# Side-chain requirements at a helix-and-loop site on RecX

The target was the regulatory protein RecX from Actinomycetota, a member of a family that modulates the recombinase RecA. Its site was a largely helical surface flanked by short loops, and the binder was a 63-residue miniprotein with two helices.

Target sequence: MIPERTAEDEAQKAAMERAGRLLAARPRTESELRRRLSAAGLETGVVDDALGRLTQLGLVDDGAFARQWVEERSRKPGKSSRALRAELRSKGVDGDVVEEAVEACRDGDERRAEEAAARWVRRVSGLPVAAQAQKIVAMLVRRGFDTEVARSATRAVLPPEGWE

Starting design: QERDEARERAMQRIEEIREILKIFIRAAASSPSGNRSGSRNLQRLIFRLLKEYFKYFKAYFRQ

Modelled complex:
Amino acid sequence: MIPERTAEDEAQKAAMERAGRLLAARPRTESELRRRLSAAGLETGVVDDALGRLTQLGLVDDGAFARQWVEERSRKPGKSSRALRAELRSKGVDGDVVEEAVEACRDGDERRAEEAAARWVRRVSGLPVAAQAQKIVAMLVRRGFDTEVARSATRAVLPPEGWE
Amino acid sequence: QERDEARERAMQRIEEIREILKIFIRAAASSPSGNRSGSRNLQRLIFRLLKEYFKYFKAYFRQ
């Protein structure tokens, strides 16, 4: 085609427009955007260029996606780190990026566990402190908190046994 | 000269950001009003783009 540059310009605009619509609807990983743009018939070079531009501007960022994913789904007790990792991997997020996001939200897990523990203290307040601790830890573990996080949160909301 | 090249790069970035902003603004205009999560995400993206635009706009016009 004589105006090859014009056809490439139109393909680039189409890629950016489709990517923009996808991003406007909800957060997307690079993998999902690549798949969706390729499925729309856009050539690999066009897709690579569009994703590169979007990444450079910070509009495509799998680290940010993973952190937001973990934060939003950690607001309710019961979603385990194992489940969150599996979800992010199914979204095409690289394993190293997944682990960084889960670690970055660790303080949030401790806070949420303490909030849940505090609510449960009232429900078991008629028991000896050791029995209260056992029940609270068991409930937190059932909801998907790591055992060490659950034990730490329980210690934070109950008095130490035998303390002066 | 290096200043002339820097101005050209800044202008190219401004134009690129402007085109992407048009895409997001059109998407915001056609989005269903009931999608609060998508609306907040779009606002975040627009804000980030405006921050980048401002950065390059300021760099271009400091000369």

The site comprised the target's helical stretch from Asp9 to Ala25, the adjoining Arg26 and Pro27, the segment from Arg53 to Leu59, and Glu72. All structures and effects on binding described here were predicted, and none was measured at the bench. Each variant was built on, and compared with, the best design to that point, called the working design.

## The two helices against Leu23, Leu57 and Leu59

The variant N41F+L45T+L49I+E52D ranked lower than the starting design. On the binder's second helix, Asn41 had hydrogen-bonded to the backbone of target Leu23, Leu45 and Leu49 had rested against target Leu59, and Glu52 had grazed Leu57. No reliable bound arrangement emerged for the variant, so the responsible replacement could not be identified.

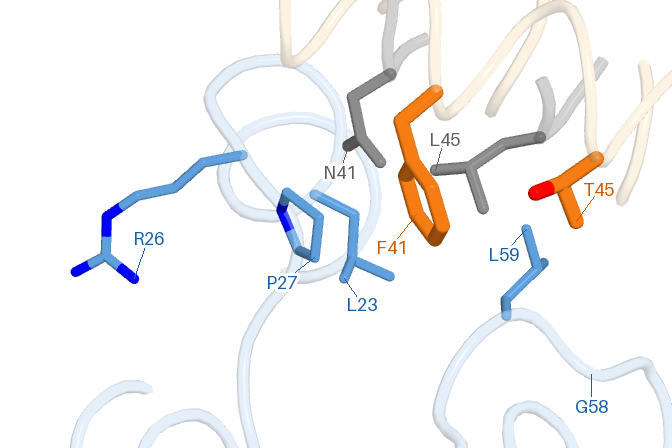
N41F and L45T near target Leu23, Pro27 and Leu59, with old side chains in gray, new ones in orange and target residues in blue. The close-ups each come from a single predicted structure, whose polar contacts are dashed; a bond that most other predictions lack is treated as absent in the text.

R13N, on the first helix, ranked higher and became the working design. Arg13 had hydrogen-bonded to target Gln56, whereas asparagine had no consistent partner. Elsewhere, binder Glu16 reached target Met16 and binder Ser37 bonded to Glu72, although Asn41 lost its backbone bond and binder Glu19 approached the like-charged Glu17. The benefit may have come from this resettling.

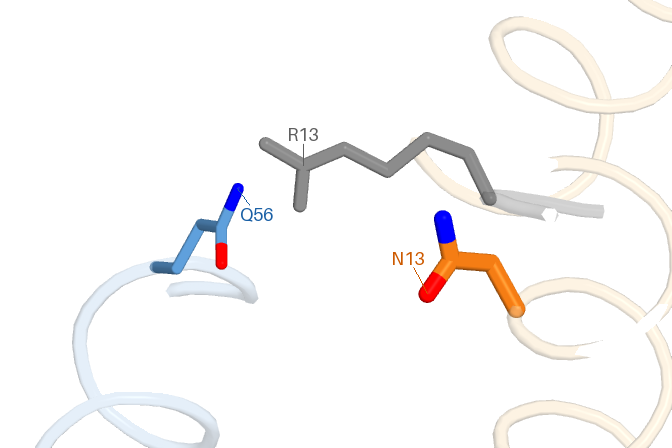
R13N beside target Gln56.

With I17N, the design ranked far lower. Binder Ile17 had lain against target Leu57, which asparagine scarcely reached, and the new contacts with Met16 and Glu72 from Glu16 and Ser37 disappeared. A polar amide was probably a poor cover for the leucine's hydrocarbon surface.

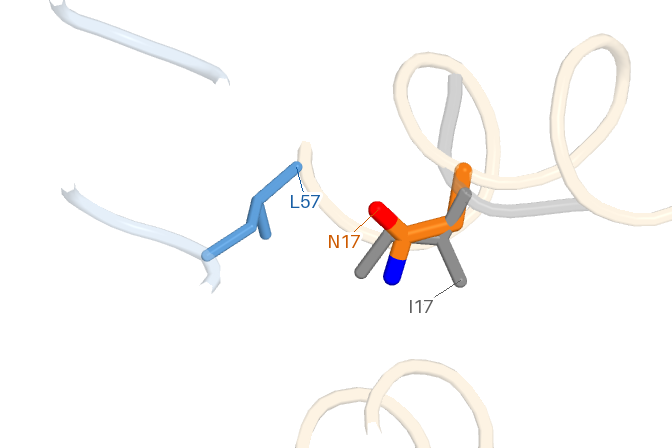
I17N beside target Leu57.

F24L also ranked lower. The ring of binder Phe24 had spanned target Gly20, Leu23, Ala24 and Leu59, while leucine retained only Ala24. Because glycine and alanine leave room on a helix surface, a broad side chain was probably needed to fill it.

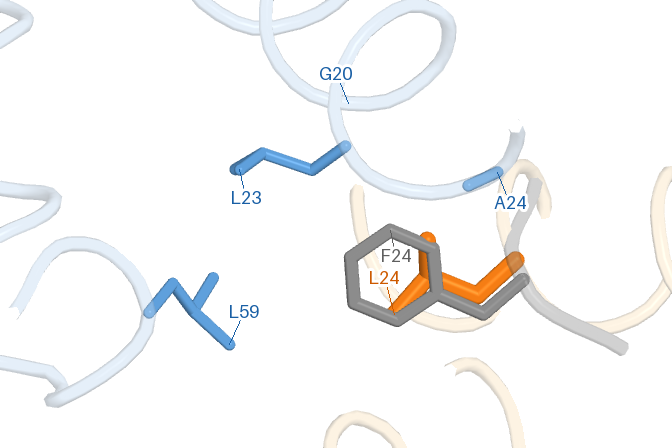
F24L among target Gly20, Leu23, Ala24 and Leu59.

R40I ranked about level with the working design and was not kept. Isoleucine gave up the salt bridge between binder Arg40 and target Glu72 and found no other partner, suggesting that this ion pair contributed little.

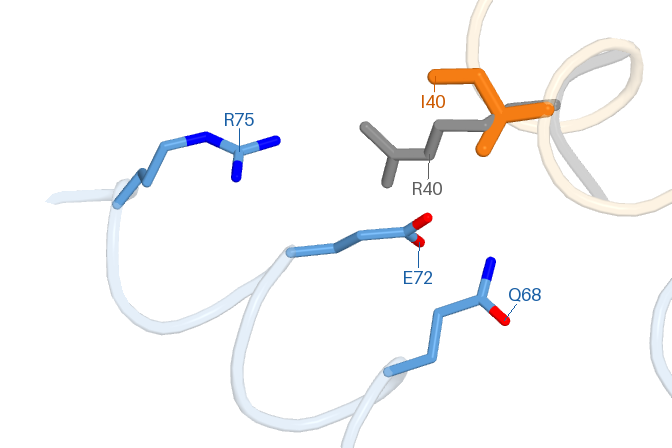
R40I near target Gln68, Glu72 and Arg75.

The variant L45R ranked far lower. Binder Leu45 had made nonpolar contact with target Leu59, but arginine only brushed Leu23, Pro27 and Leu59. Placing a charge among these hydrophobic residues, with no acid to pair with, was the likely cost.

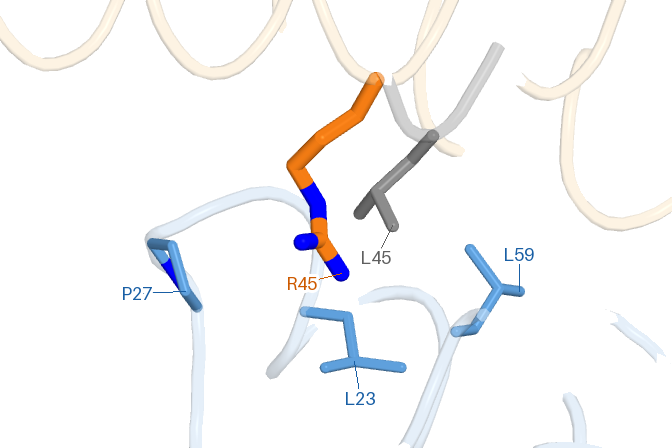
L45R near target Leu23, Pro27 and Leu59.

S30R left the ranking essentially unchanged and was set aside. Neither serine nor arginine at this position on the binder's first helix engaged the target consistently.

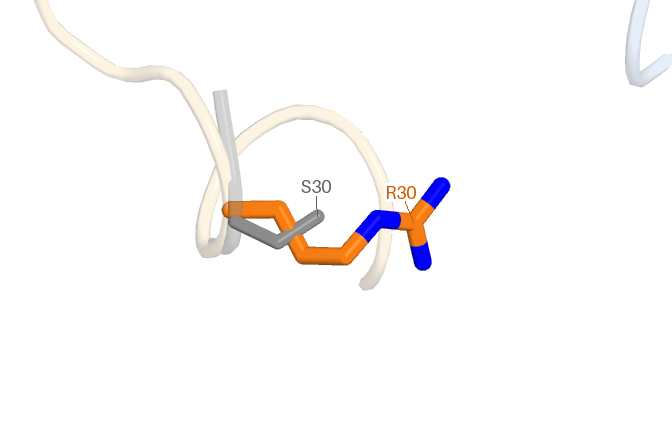
S30R, with no target residue near enough to be drawn.

## The polar border and the loop at Gly58

E16K ranked far lower. Binder Glu16 had formed a salt bridge with target Arg53 and leaned against Met16. Lysine lost both interactions and brought a positive charge close to the arginine, presumably turning attraction into repulsion.

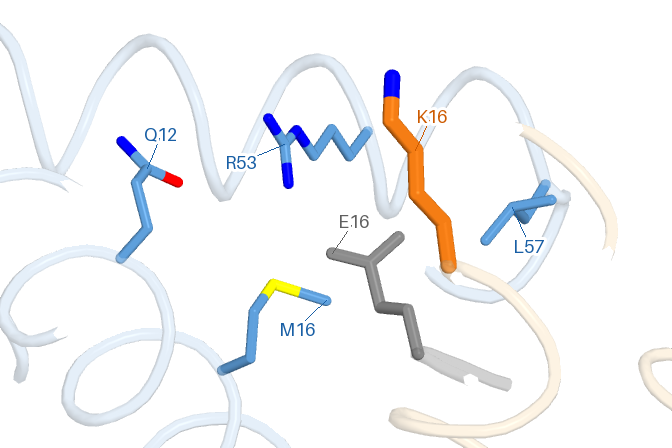
E16K near target Met16 and Arg53.

Q12H ranked much like the working design, which was retained. Neither side chain at binder position 12 held a lasting contact, and the accompanying loss of the bond from binder Ser37 to target Glu72 had no evident cost.

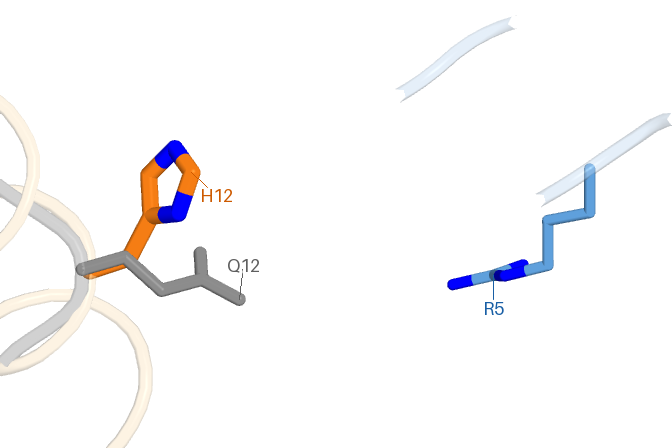
Q12H near target Arg5.

R48K made no appreciable difference to the ranking and was not adopted. Binder Arg48 had lain over target Gly58 and hydrogen-bonded to the backbone of Leu57. Lysine stayed over Gly58 and bonded to that residue's backbone instead, so either long, basic side chain appeared to suit the loop.

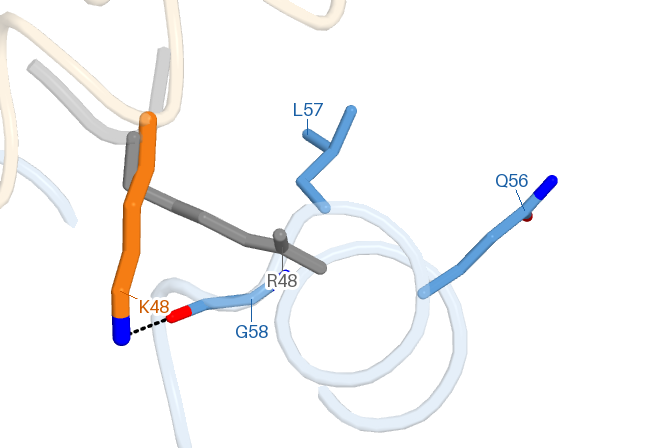
R48K beside target Leu57 and Gly58.

## The helical face from Lys13 to Pro27

The combination I20Y+I23L+F24L+R44Q ranked lower. In a shifted pose, binder Tyr20 added bonds to the backbone of target Met16 and Gly20 and reached Leu54, while Leu23 of the binder exchanged target Arg21 for Gly20. Binder position 24 kept only Gly20, and position 44 still just skimmed Gln68. F24L had been unfavorable alone and may have contributed, but the other replacements were not separated.

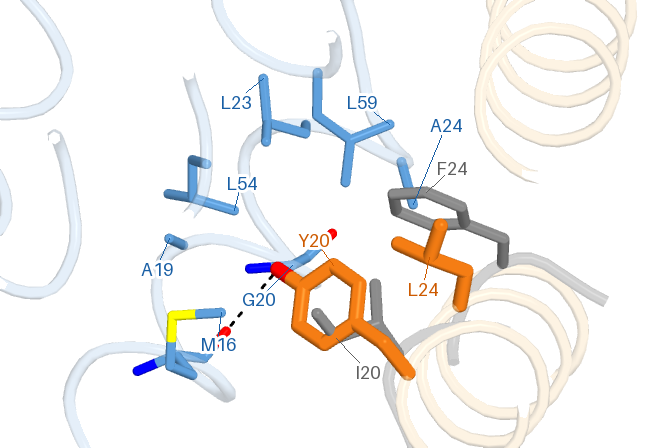
I20Y and F24L near target Met16, Gly20, Leu23, Leu54 and Leu59.

I23Q+N41E+L45W+R48L ranked far lower. It replaced binder residues that had touched target Glu17 and Arg21 (Ile23), Pro27 (Asn41), Leu59 (Leu45) and the Gly58 loop (Arg48). The variant could not be placed on the target with confidence, leaving no new contacts from which to explain the result.

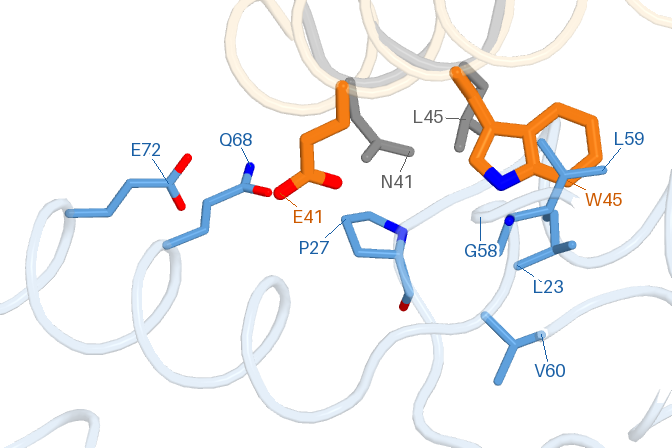
L45W and N41E, overlaid on the earlier design's pose, near target Leu23, Pro27, Leu59 and Glu72.

E19R ranked higher and was carried forward. Binder Glu19 had sat near target Glu17, acid against acid. Arginine formed a salt bridge with Glu17 and lay along Lys13, despite sharing its charge. Relief of the repulsion between the acids plausibly outweighed the new proximity of two bases.

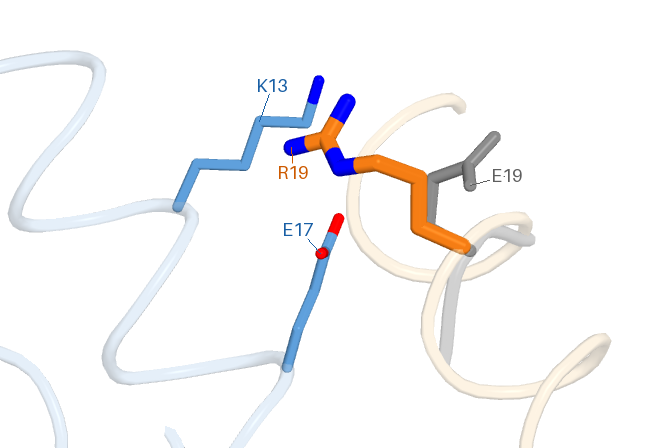
E19R near target Lys13 and Glu17.

The variant Q12Y+I20L+G38Y+N41Y ranked higher, and all four replacements entered the working design. Where binder Asn41 had touched only target Pro27, tyrosine lay against Leu23, Arg26 and Pro27 and hydrogen-bonded to the backbone of Leu23 and Arg26. Tyr38 bonded to the backbone of Ala24, which glycine had not reached. Binder position 20 moved from Leu59 to Met16, and Tyr12 grazed Asp9 and Gln12. Tyrosine's ring and hydroxyl may suit the exposed carbonyls at a helix end, although no replacement was tested alone.

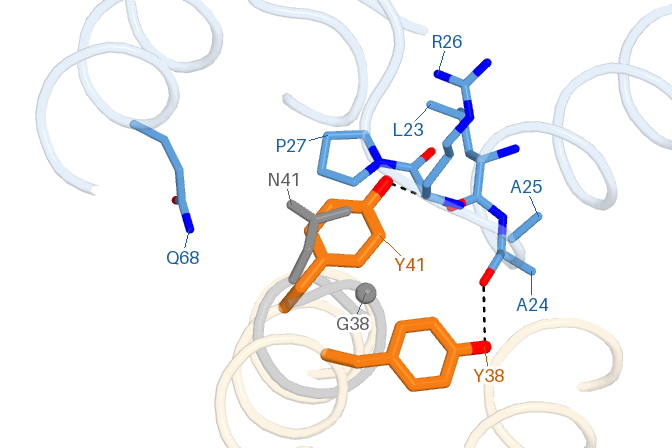
N41Y and G38Y near target Leu23, Ala24, Arg26 and Pro27.

## The periphery and the nonpolar center

Q1S+E5R+S37K+L45F ranked about the same and was not retained. Binder positions 1 and 5 remained without partners, and Lys37 turned a marginal contact with target Glu72 into a salt bridge. Phe45 met Leu59 as leucine had, suggesting that another sizeable hydrophobic residue could serve there.

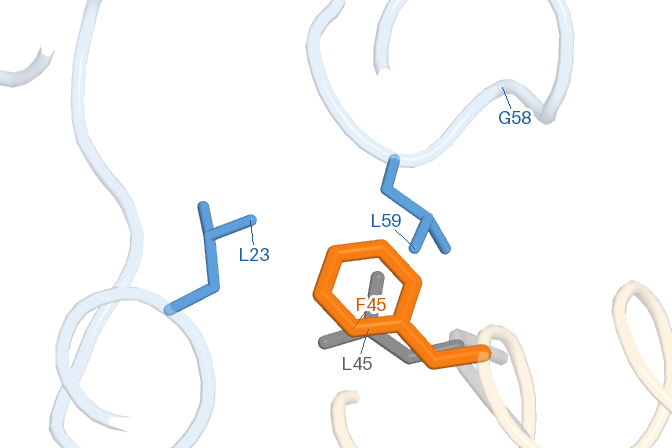
L45F near target Leu23, Gly58 and Leu59.

R48K, made on the updated working design, again ranked level and was left out. Both side chains covered target Gly58, and lysine added a hydrogen bond to its backbone without a discernible predicted benefit.

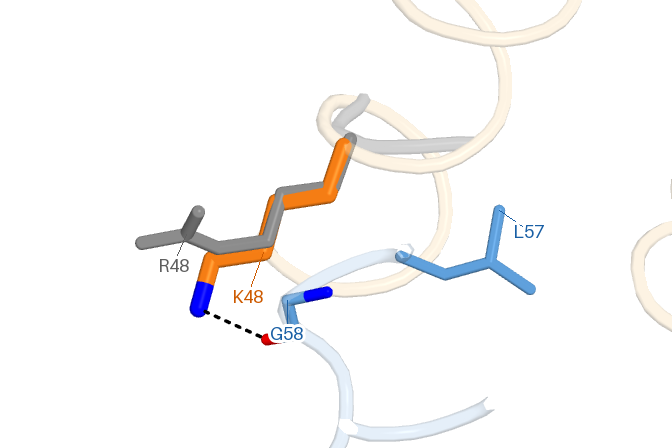
R48K beside target Leu57 and Gly58.

For E15Q the ranking was effectively unchanged, and Glu15 was kept. Neither the acid nor the amide at this binder position had a stable target partner.

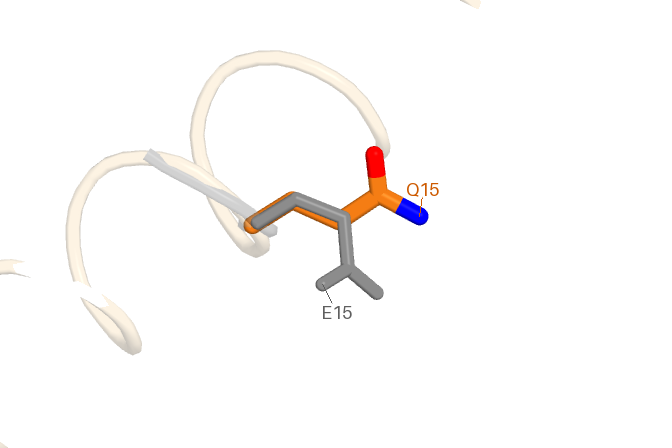
E15Q, with no target residue within drawing range.

R19I+I23V+F24Y+L42Y ranked far lower. Binder Ile19 touched target Glu17 but offered no complementary charge, and the shorter Val23 kept Arg21 while losing Glu17 and Gly20. Tyr24 and Tyr42 preserved their predecessors' contacts and bonded to the backbone of Gly20 and Ala24, respectively, while Tyr38 lost its bond to Ala24. The added hydrogen bonds did not rescue the combination, whose decline could not be assigned to one replacement.

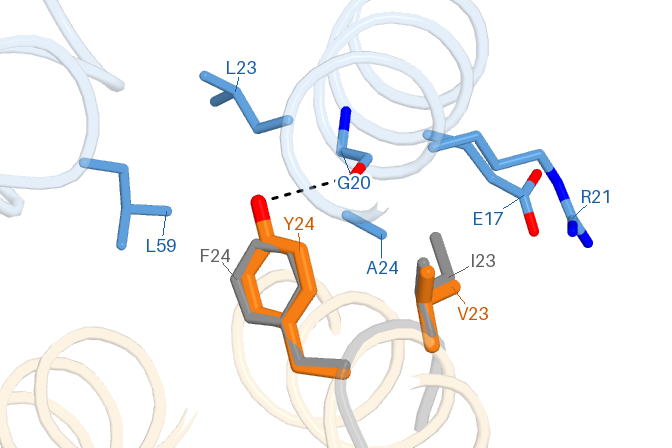
F24Y and I23V near target Glu17, Gly20, Arg21 and Ala24.

L49M ranked alongside the working design and was not taken up. Methionine preserved the contact with target Leu59, consistent with its similar size and hydrophobicity, although binder Phe24 lost touch with Leu23 and binder Leu45 with Leu59.

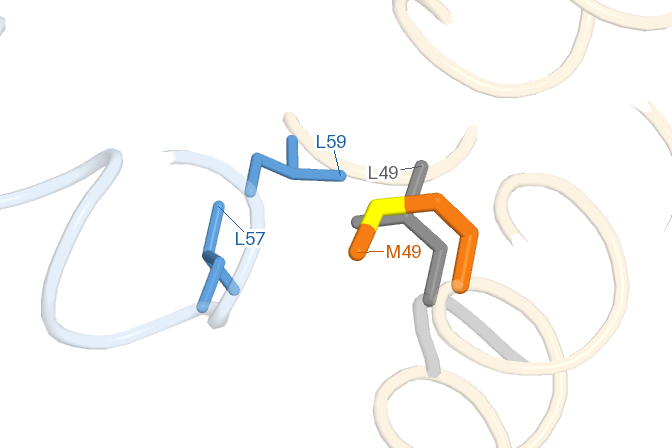
L49M near target Leu57 and Leu59.

## The assembled interface

The best design overall carried Q12Y+R13N+R19's parent replacement E19R together with I20L+G38Y+N41Y, and ranked far higher than the starting design. In its confidently predicted complex, binder Asn13 and Tyr56 hydrogen-bonded to target Arg53, while binder Arg19 lay along Lys13 and no longer showed the salt bridge to Glu17.

Final design: QERDEARERAMYNIEEIRRLLKIFIRAAASSPSGNRSYSRYLQRLIFRLLKEYFKYFKAYFRQ

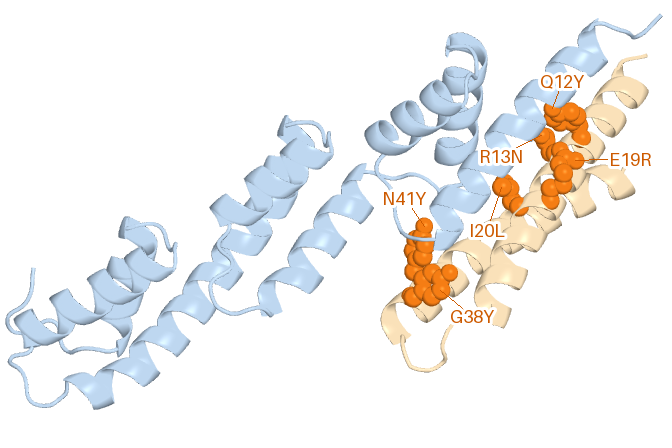
The final complex, with the target in pale blue, the binder in pale orange and side chains that differ from the start as orange spheres.

The predictions favored a hydrophobic center on the binder: isoleucine at position 17 against target Leu57, phenylalanine at 24 across Gly20, Leu23, Ala24 and Leu59, and leucine at 45 and 49 against Leu59. Methionine was tolerated at 49, as was phenylalanine at 45 within a combination. At the border, they favored an acid at binder position 16 facing Arg53, arginine over glutamate at 19, asparagine over arginine at 13, and either arginine or lysine at 48. Tyrosines at 38 and 41, bonded to the target backbone from Leu23 to Arg26, were favored as part of a group with Tyr12 and Leu20.

The changes to avoid, according to the predictions, were a polar residue at binder position 17, a smaller side chain at 24, and a positive charge at 16 or 45. Salt bridges to target Glu72, and replacements at positions that did not reach the target, offered little predicted gain.